# Minibinder variants against a cytoplasmic protein from Rothia

A phenylalanine on a surface loop is the most distinctive residue of this site on the target, a cytoplasmic protein from Rothia. Beside it lie strand residues and a second loop bearing histidine, methionine and asparagine. A 75-residue minibinder covers the site with its first two helices.

Target sequence: MGTPNSREITAEDLHEVVDQIALTMPLATSDQPFGPRNTVYRISGKIFAMYTDGIGYPIVNLKTDPEESEVLQRMYPSIIPGWHMNKRHWISVGAGKGVTRQLLEELIEDAYLRIMYALPKVKRPIEFRERPVPEKH

Starting binder: DELDEEGLTVEEREAKEVRDALVEILADMYEGGTSPEELLVVLEDFFREMGEPNEPEERLFRQLRAVIEALIAAQ

This is the structural model for those sequences.
């Protein structure tokens, strides 16, 4: 048995885990525009993640790019093209084989950074206004 | 009704948050090649998820539906 971060997340725990991780991102906020079964996570108004359980099971939609999306979908049975999102640039992540807290931390941070670095510098958290844009594959 | 710092009632603020999210999601999908017919399905699914929308939210959904229906008709 590994550390708590290496255990597979249950569907029952997905929302709480996503909430905990996403709201550690600098200046991230959340709201529920589509009712209590949906939570949108934003940086300066722009969505980087969206939790929903309205599809019959819990998922979190996360920003990606097409190449990374294809790799993740091959590696993880519970990762699919983004439900009700741009399917080239979003994935849906559900509980399943290999989906650990550590994986969610990596994927949520990557989604946040993609959206955050696309913001005008004045809209970024102060700690990111003078930093070079990270090289992201 | 009490107004926030931008002059919006609670209901208007809620509708603005819905509008901002929907427009961002739907525009991104459309730019990525999603058909207007699929956009309409997505809009209706989000509307169904809301349960009991307030008056500004209902108006928003009617407006977005009309735009998407116009896109379908223009094909």
């Amino acid at each position: 048995m590994g550390t708590p971060n290496s255990r597979e997340i249950t569907a029952e725990d997905l929302h709480e885990v996503v909430d905990q991780i996403a709201l550690t991102m600098p200046l991230a906020t959340s709201d529920q525009p589509f009712g209590p079964r949906n939570t949108v996570y934003r940086i300066s108004g722009k969505i980087f993640a969206m939790y929903t359980d309205g599809i019959g099971y819990p998922i979190v939609n996360l920003k990606t790019d097409p190449e990374e999306s294809e790799v993740l979908q091959r590696m993880y049975p519970s990762i699919i093209p983004g439900w009700h999102m741009n399917k080239r640039h979003w994935i849906s992540v559900g509980a399943g084989k290999g989906v650990t807290r550590q994986l969610l931390e990596e994927l949520i941070e990557d989604a946040y950074l993609r959206i955050m670095y696309a913001l005008p510098k004045v809209k970024r958290p102060i700690e990111f206004r003078e930093r070079p844009v990270p090289e992201k594959h | 009704d009490e107004l926030d710092e931008e002059g919006l009632t609670v209901e208007e603020r809620e509708a603005k948050e819905v509008r901002d999210a929907l427009v961002e999601i739907l525009a991104d999908m459309y730019e990525g090649g999603t058909s207007p017919e699929e956009l309409l399905v997505v809009l209706e699914d989000f509307f169904r998820e809301m349960g009991e929308p307030n008056e500004p939210e209902e108006r928003l959904f009617r407006q977005l539906r009309a735009v998407i229906e116009a896109l379908i008709a223009a094909q």

At the start, binder V18, A21, L22, I25, F46 and M50 surround that phenylalanine, target F34, while binder M29, V42, D45 and F46 meet target H84. All structures here are modeled, and every binding outcome is a prediction drawn from them, not a measurement. Each trial changes the parent, meaning the best binder so far.

1. E24D, I25E and M29L give a large predicted loss. In helix 1 of the parent, E24 lies against target K46 and I47 and hydrogen-bonds to the I47 backbone, I25 rests on target F34, I47 and M85, and M29 covers target H84 and M85. The variant cannot be placed reliably. Putting a charge among hydrophobic side chains at position 25 is a likely cost, though the three changes are not separated.

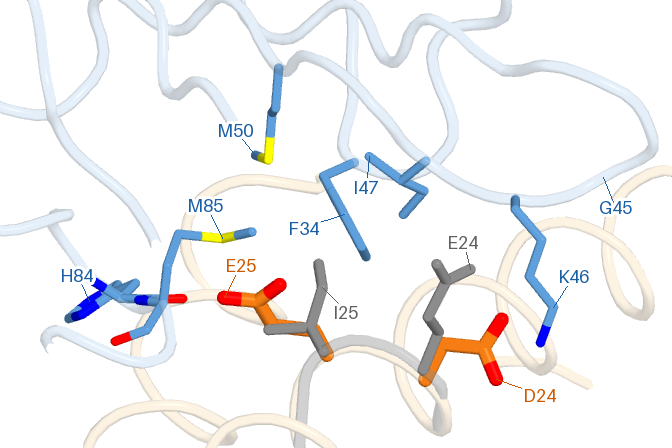
Binder I25E and E24D are overlaid on the parent's pose beside target F34, G45, K46, I47, M50, H84 and M85, with old side chains gray, new ones orange and target residues blue. Each close-up shows one of several predicted models, with close polar atoms joined by dashes; some don't hold up in repeat predictions, and the text doesn't count them.

2. With L22F, M29V and D45G, the binder comes out far behind in the prediction. The parent's L22 touches target F34, its M29 reaches target H84 and M85, and its D45 hydrogen-bonds to that histidine. No dependable binding mode emerges. Valine has less reach than methionine, while glycine removes the bonding side chain and may loosen helix 2.

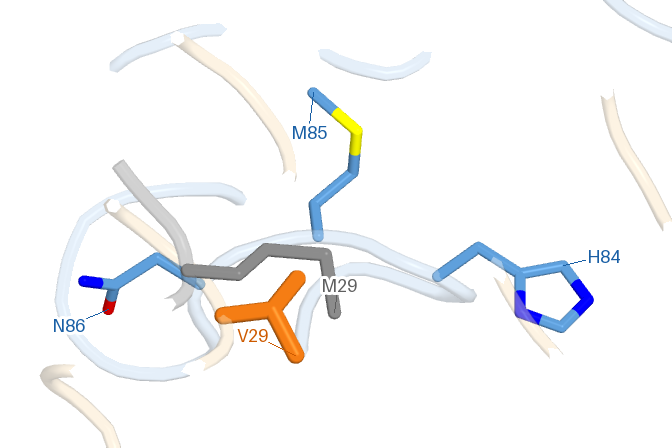
Binder M29V is shown with target H84, M85 and N86.

3. A21V and E49S yield a predicted gain and are carried forward. Binder A21 touches target P33 and F34, whereas valine meets F34 and extends to target V40 and I47. On helix 2, serine gives up the glutamate's salt bridge to target R37 and hydrogen bond to target N38, and only grazes the surface. Binder I25 also loses contact with target F34. Added hydrophobic contact may outweigh these losses, but either change could be responsible.

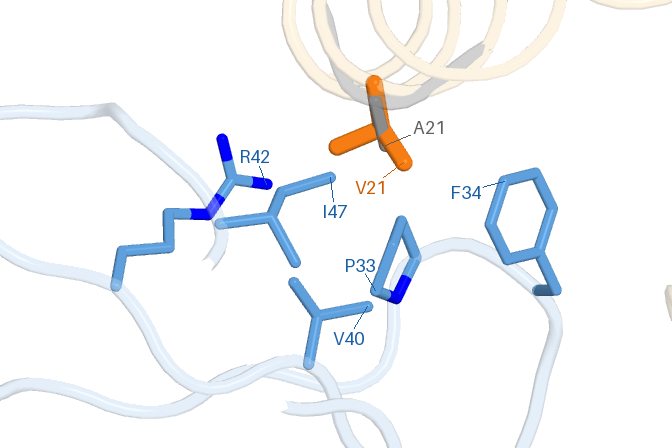
Binder A21V appears among target P33, F34, V40, R42 and I47.

4. The L22F and V42A variant underperforms heavily in silico. In the parent, L22 sits against target F34 and V42 against target H84, but the variant's position is uncertain. Both trials containing L22F fare badly, which suggests crowding beside target F34, although each also trims side chains facing target H84.

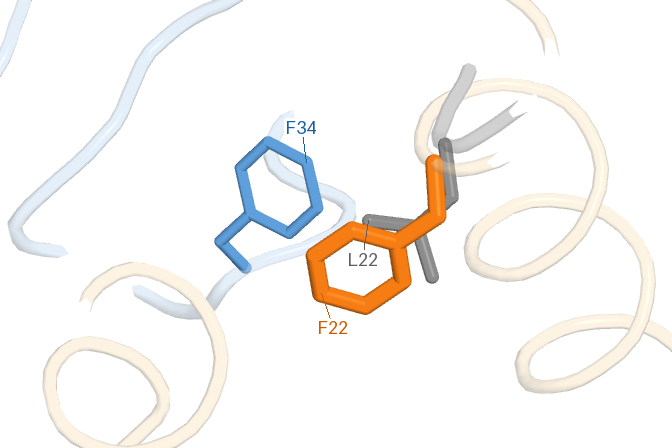
Binder L22F is shown next to target F34.

5. E17R and M50I are expected to enhance affinity, and both pass into the parent. Binder E17 sits near target D31, which carries the same charge. Arginine ends that pairing and makes a backbone hydrogen bond with target R42. Binder position 50 touches target F34 before and after. Relief of repulsion is a plausible reason, though isoleucine may contribute too.

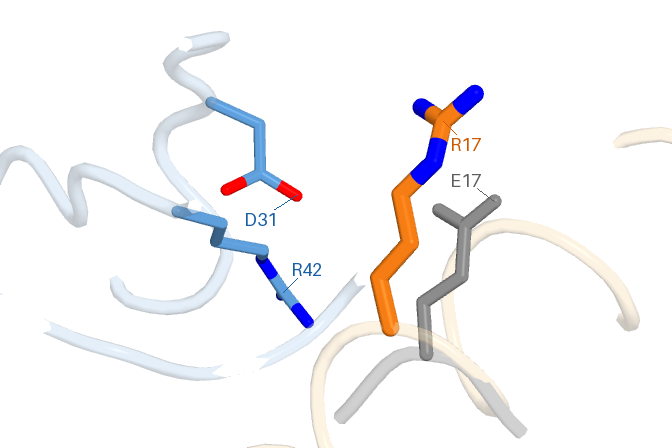
Binder E17R is drawn with target D31 and R42.

6. R17E, E38D and V42L make a design far inferior by the score. The parent's R17 has its backbone bond with target R42, its E38 skims target K87, and its V42 leans on target H84. With no trustworthy placement, the cause is open: glutamate may restore repulsion from target D31, and leucine may fit poorly against the histidine.

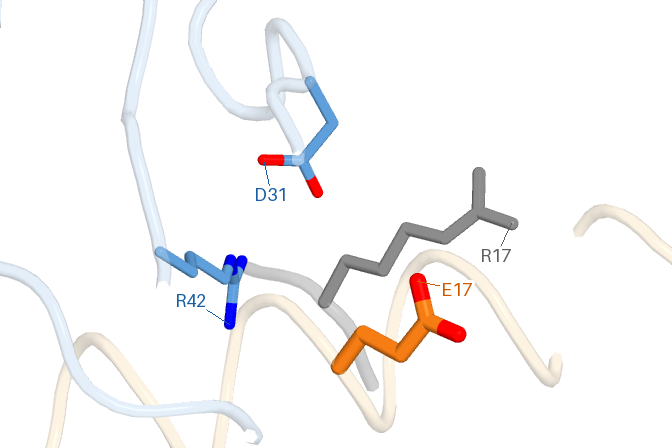
Binder R17E is superimposed on the parent's pose near target D31 and R42.

7. F46W and I50Y bring a large predicted loss. Tryptophan keeps the phenylalanine's contacts with target F34, M50 and H84 and adds target W83, while tyrosine, like isoleucine, meets target F34. On helix 1, however, binder R17 loses its bond with target R42, and binder I25 leaves target I47. The bigger rings on helix 2 may prop the neighboring helix out of place.

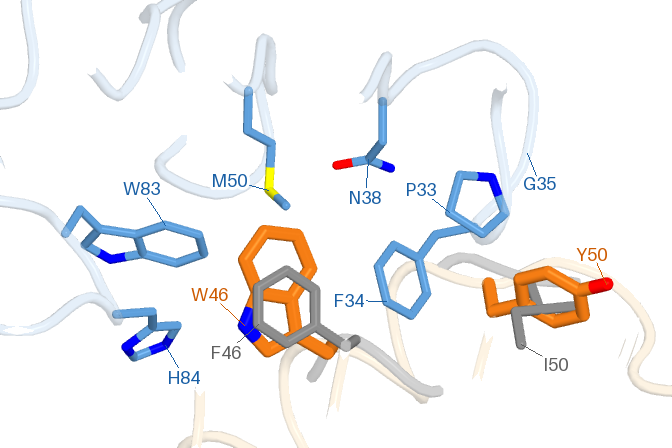
Binder F46W and I50Y are shown with target P33, F34, G35, N38, M50, W83 and H84.

8. With V21A, L60V and Q63A, the design outperforms the parent in silico and replaces it. Back at alanine, position 21 keeps target F34 but releases target V40 and I47. Binder I25 regains target F34, and binder R17 loses its bond with target R42. Positions 60 and 63, on helix 3, make no lasting target contact in either form, so any effect from them is presumably indirect. Valine's extra contacts appear dispensable, which weakens the explanation offered for trial 3.

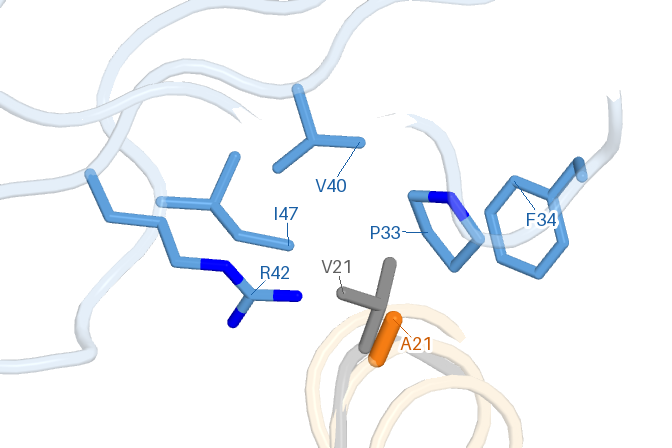
Binder V21A is seen beside target P33, F34, V40, R42 and I47.

9. I25A and F46Y are expected to reduce affinity sharply. In the parent both residues bridge the two loops, I25 touching target F34, I47 and M85, and F46 touching target F34, M50 and H84. The variant finds no convincing pose. Alanine probably leaves a cavity, and tyrosine may bury a hydroxyl without a partner.

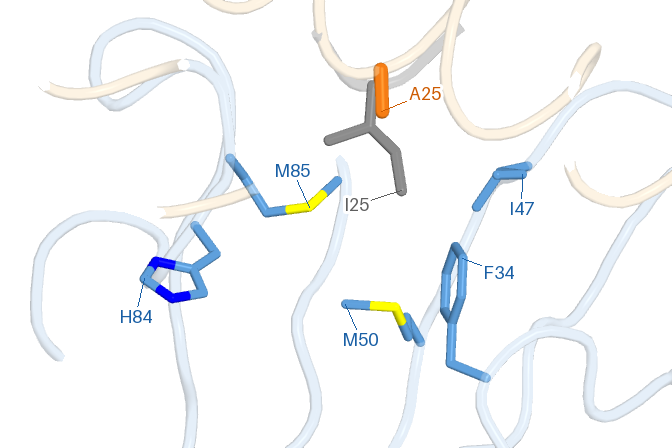
Binder I25A is laid over the parent's pose among target F34, I47, M50, H84 and M85.

10. V18M, M29R and D45E come out far behind in the prediction. Methionine keeps target P33 and adds target F34. Arginine retains contact with target H84 and M85 and adds a hydrogen bond to the H84 backbone, while glutamate preserves the aspartate's bond to that histidine. Binder R17 even recovers its bond with target R42. These contacts do not explain the loss, though partly burying a charge at position 29 might.

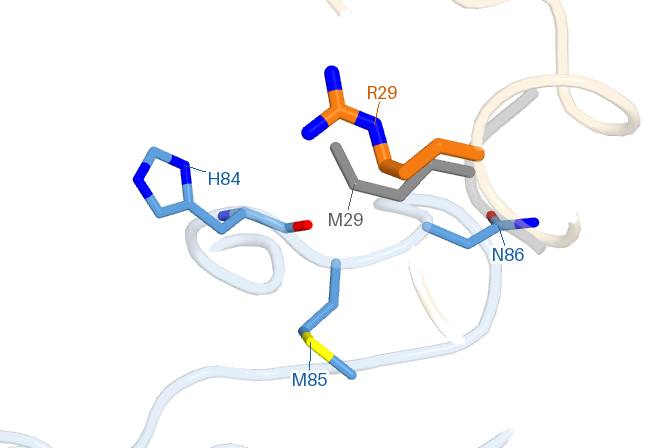
Binder M29R is drawn beside target H84, M85 and N86.

11. A21L with V42Q is markedly inferior by the score. The parent has compact side chains here, A21 against target F34 and V42 against target H84, and the variant has no reliable placement. Either longer replacement could hold its helix away from the target.

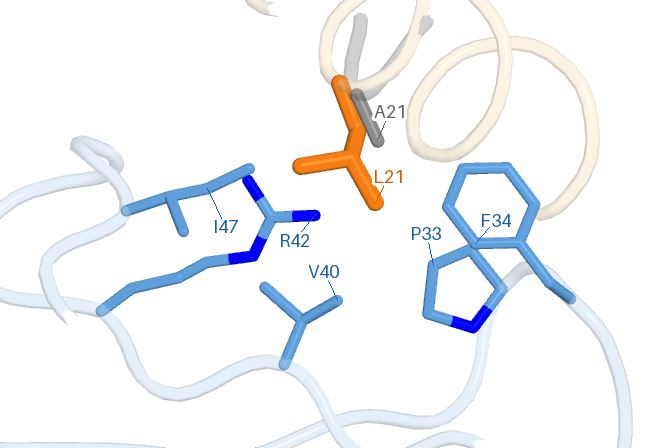
Binder A21L is overlaid on the parent's pose near target P33, F34, V40, R42 and I47.

12. A21I, V42H and F46M produce a large predicted loss. Isoleucine spreads beyond target F34 to P33, V40, R42 and I47, and histidine adds a hydrogen bond to target H84. Methionine, however, only brushes target F34 and H84, where the ring sits snugly in the parent. Binder I25 loses contact with target F34, binder S49 its bond to that residue's backbone, and binder D28 a bond to target N86. The new contacts apparently cannot repay this disruption.

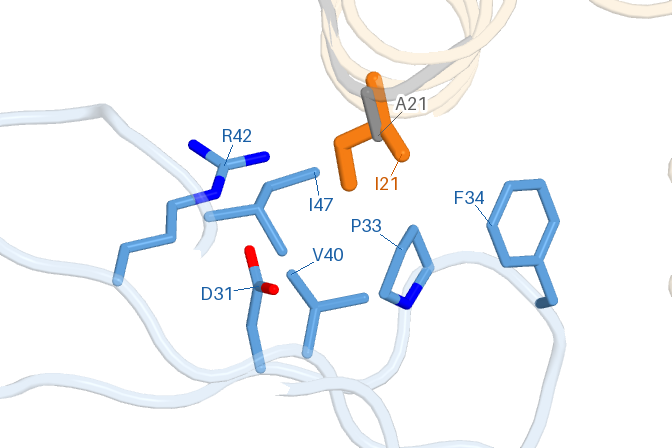
Binder A21I is shown among target D31, P33, F34, V40, R42 and I47.

13. The D28F and M29Q variant underperforms by a wide margin in silico. Binder D28 hydrogen-bonds to target N86 and W90. Phenylalanine keeps only the backbone bond with N86 and lies against target M85 and W90. Glutamine retains the methionine's contacts and bonds to the target H84 backbone. Some packing is gained elsewhere, but binder S49 loses its hydrogen bond. Nonpolar contact may be a poor substitute for the aspartate's bonds, and a polar residue at 29 may add to the cost.

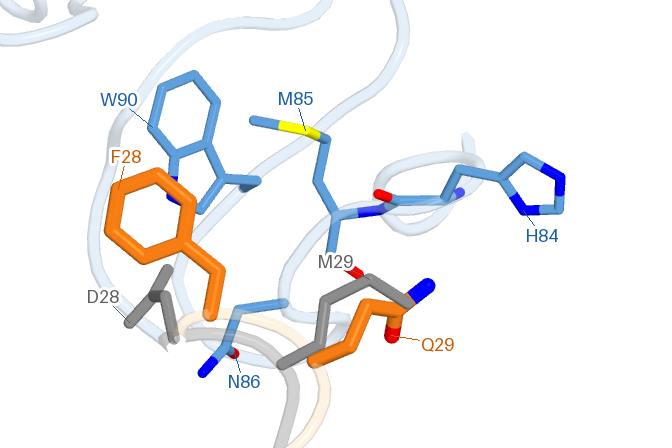
Binder D28F and M29Q appear with target H84, M85, N86 and W90.

14. A21T and S49L leave the prediction about level, so the parent stays. Threonine keeps target F34, adds target P33 and hydrogen-bonds to target R42. Leucine trades the serine's bond to the target F34 backbone for nonpolar contact with that residue. Binder R17 gains a salt bridge to target D31, while binder I25 slips off target F34. The gains and losses may simply cancel.

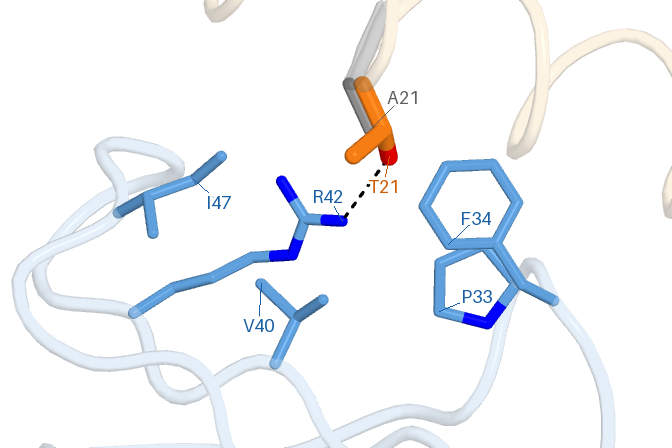
Binder A21T is drawn with target P33, F34, V40, R42 and I47.

15. R17H and D28S are expected to reduce affinity. Histidine makes a backbone hydrogen bond with target R42, which the parent's arginine only grazes. Serine keeps the backbone bond with target N86 but loses the aspartate's other bonds to target N86 and W90. As in trial 13, the missing carboxylate is a likely cause, though neither trial isolates it.

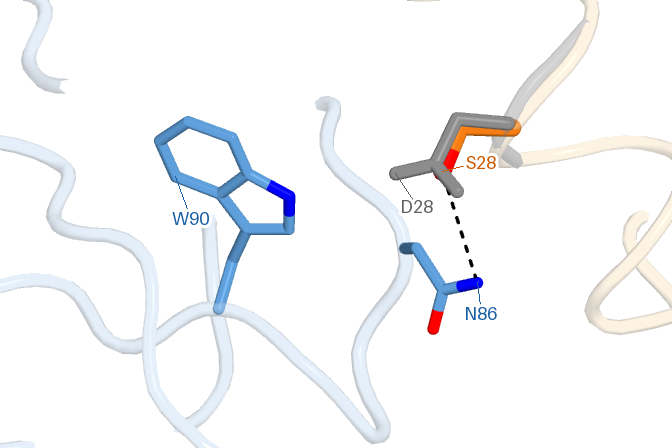
Binder D28S is shown beside target N86 and W90.

16. A21L and G32K put the design far behind in the prediction. The parent's A21 meets target F34, and its G32 lies just within reach of target N86 and R88. As in trial 11, a variant with leucine at 21 cannot be placed with confidence, suggesting too much bulk there. Lysine may also be repelled by target R88.

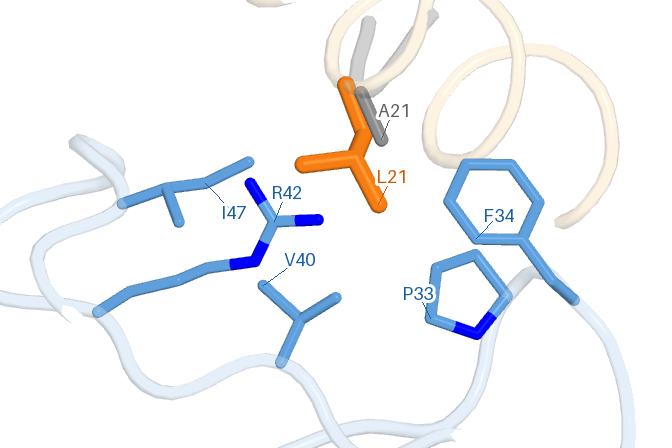
Binder A21L is superimposed on the parent's pose beside target P33, F34, V40, R42 and I47.

The best design overall comes from trial 8. It carries E17R, E49S, M50I, L60V and Q63A, shows a large predicted gain over the start, and has a confidently modeled interface.

Final binder: DELDEEGLTVEEREAKRVRDALVEILADMYEGGTSPEELLVVLEDFFRSIGEPNEPEERVFRALRAVIEALIAAQ

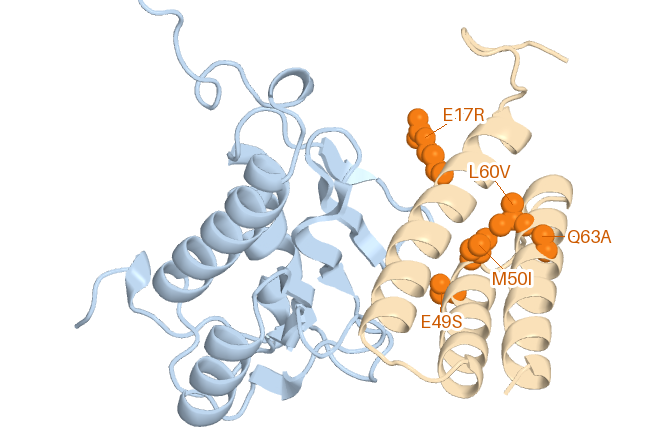
The whole final complex is shown with the target pale blue, the binder pale orange and the side chains that differ from the start as orange spheres.

Because every trial combines changes, the preferences of single positions are inferred. The predictions favor a close-fitting hydrophobic collar around target F34, built from binder A21, L22, I25, F46 and I50, with V18 on target P33. Binder I25 and F46 also reach the second loop, where the favored design covers target H84 with M29 and V42 and hydrogen-bonds to it through D45. Among the other polar positions, the predictions favor binder D28 for target N86 and W90, E24 for the target I47 backbone, and arginine over glutamate at 17, near target D31. Binder position 21 tolerates alanine, valine or threonine, and position 49 serine or leucine.

The predictions disfavor extra bulk around target F34, such as binder leucine or isoleucine at 21, phenylalanine at 22, or larger rings at 46 and 50. They also disfavor shrinking or charging binder I25 and replacing D28, M29, V42 or F46. Added contacts bring no predicted benefit here when they disturb the existing fit across the two loops.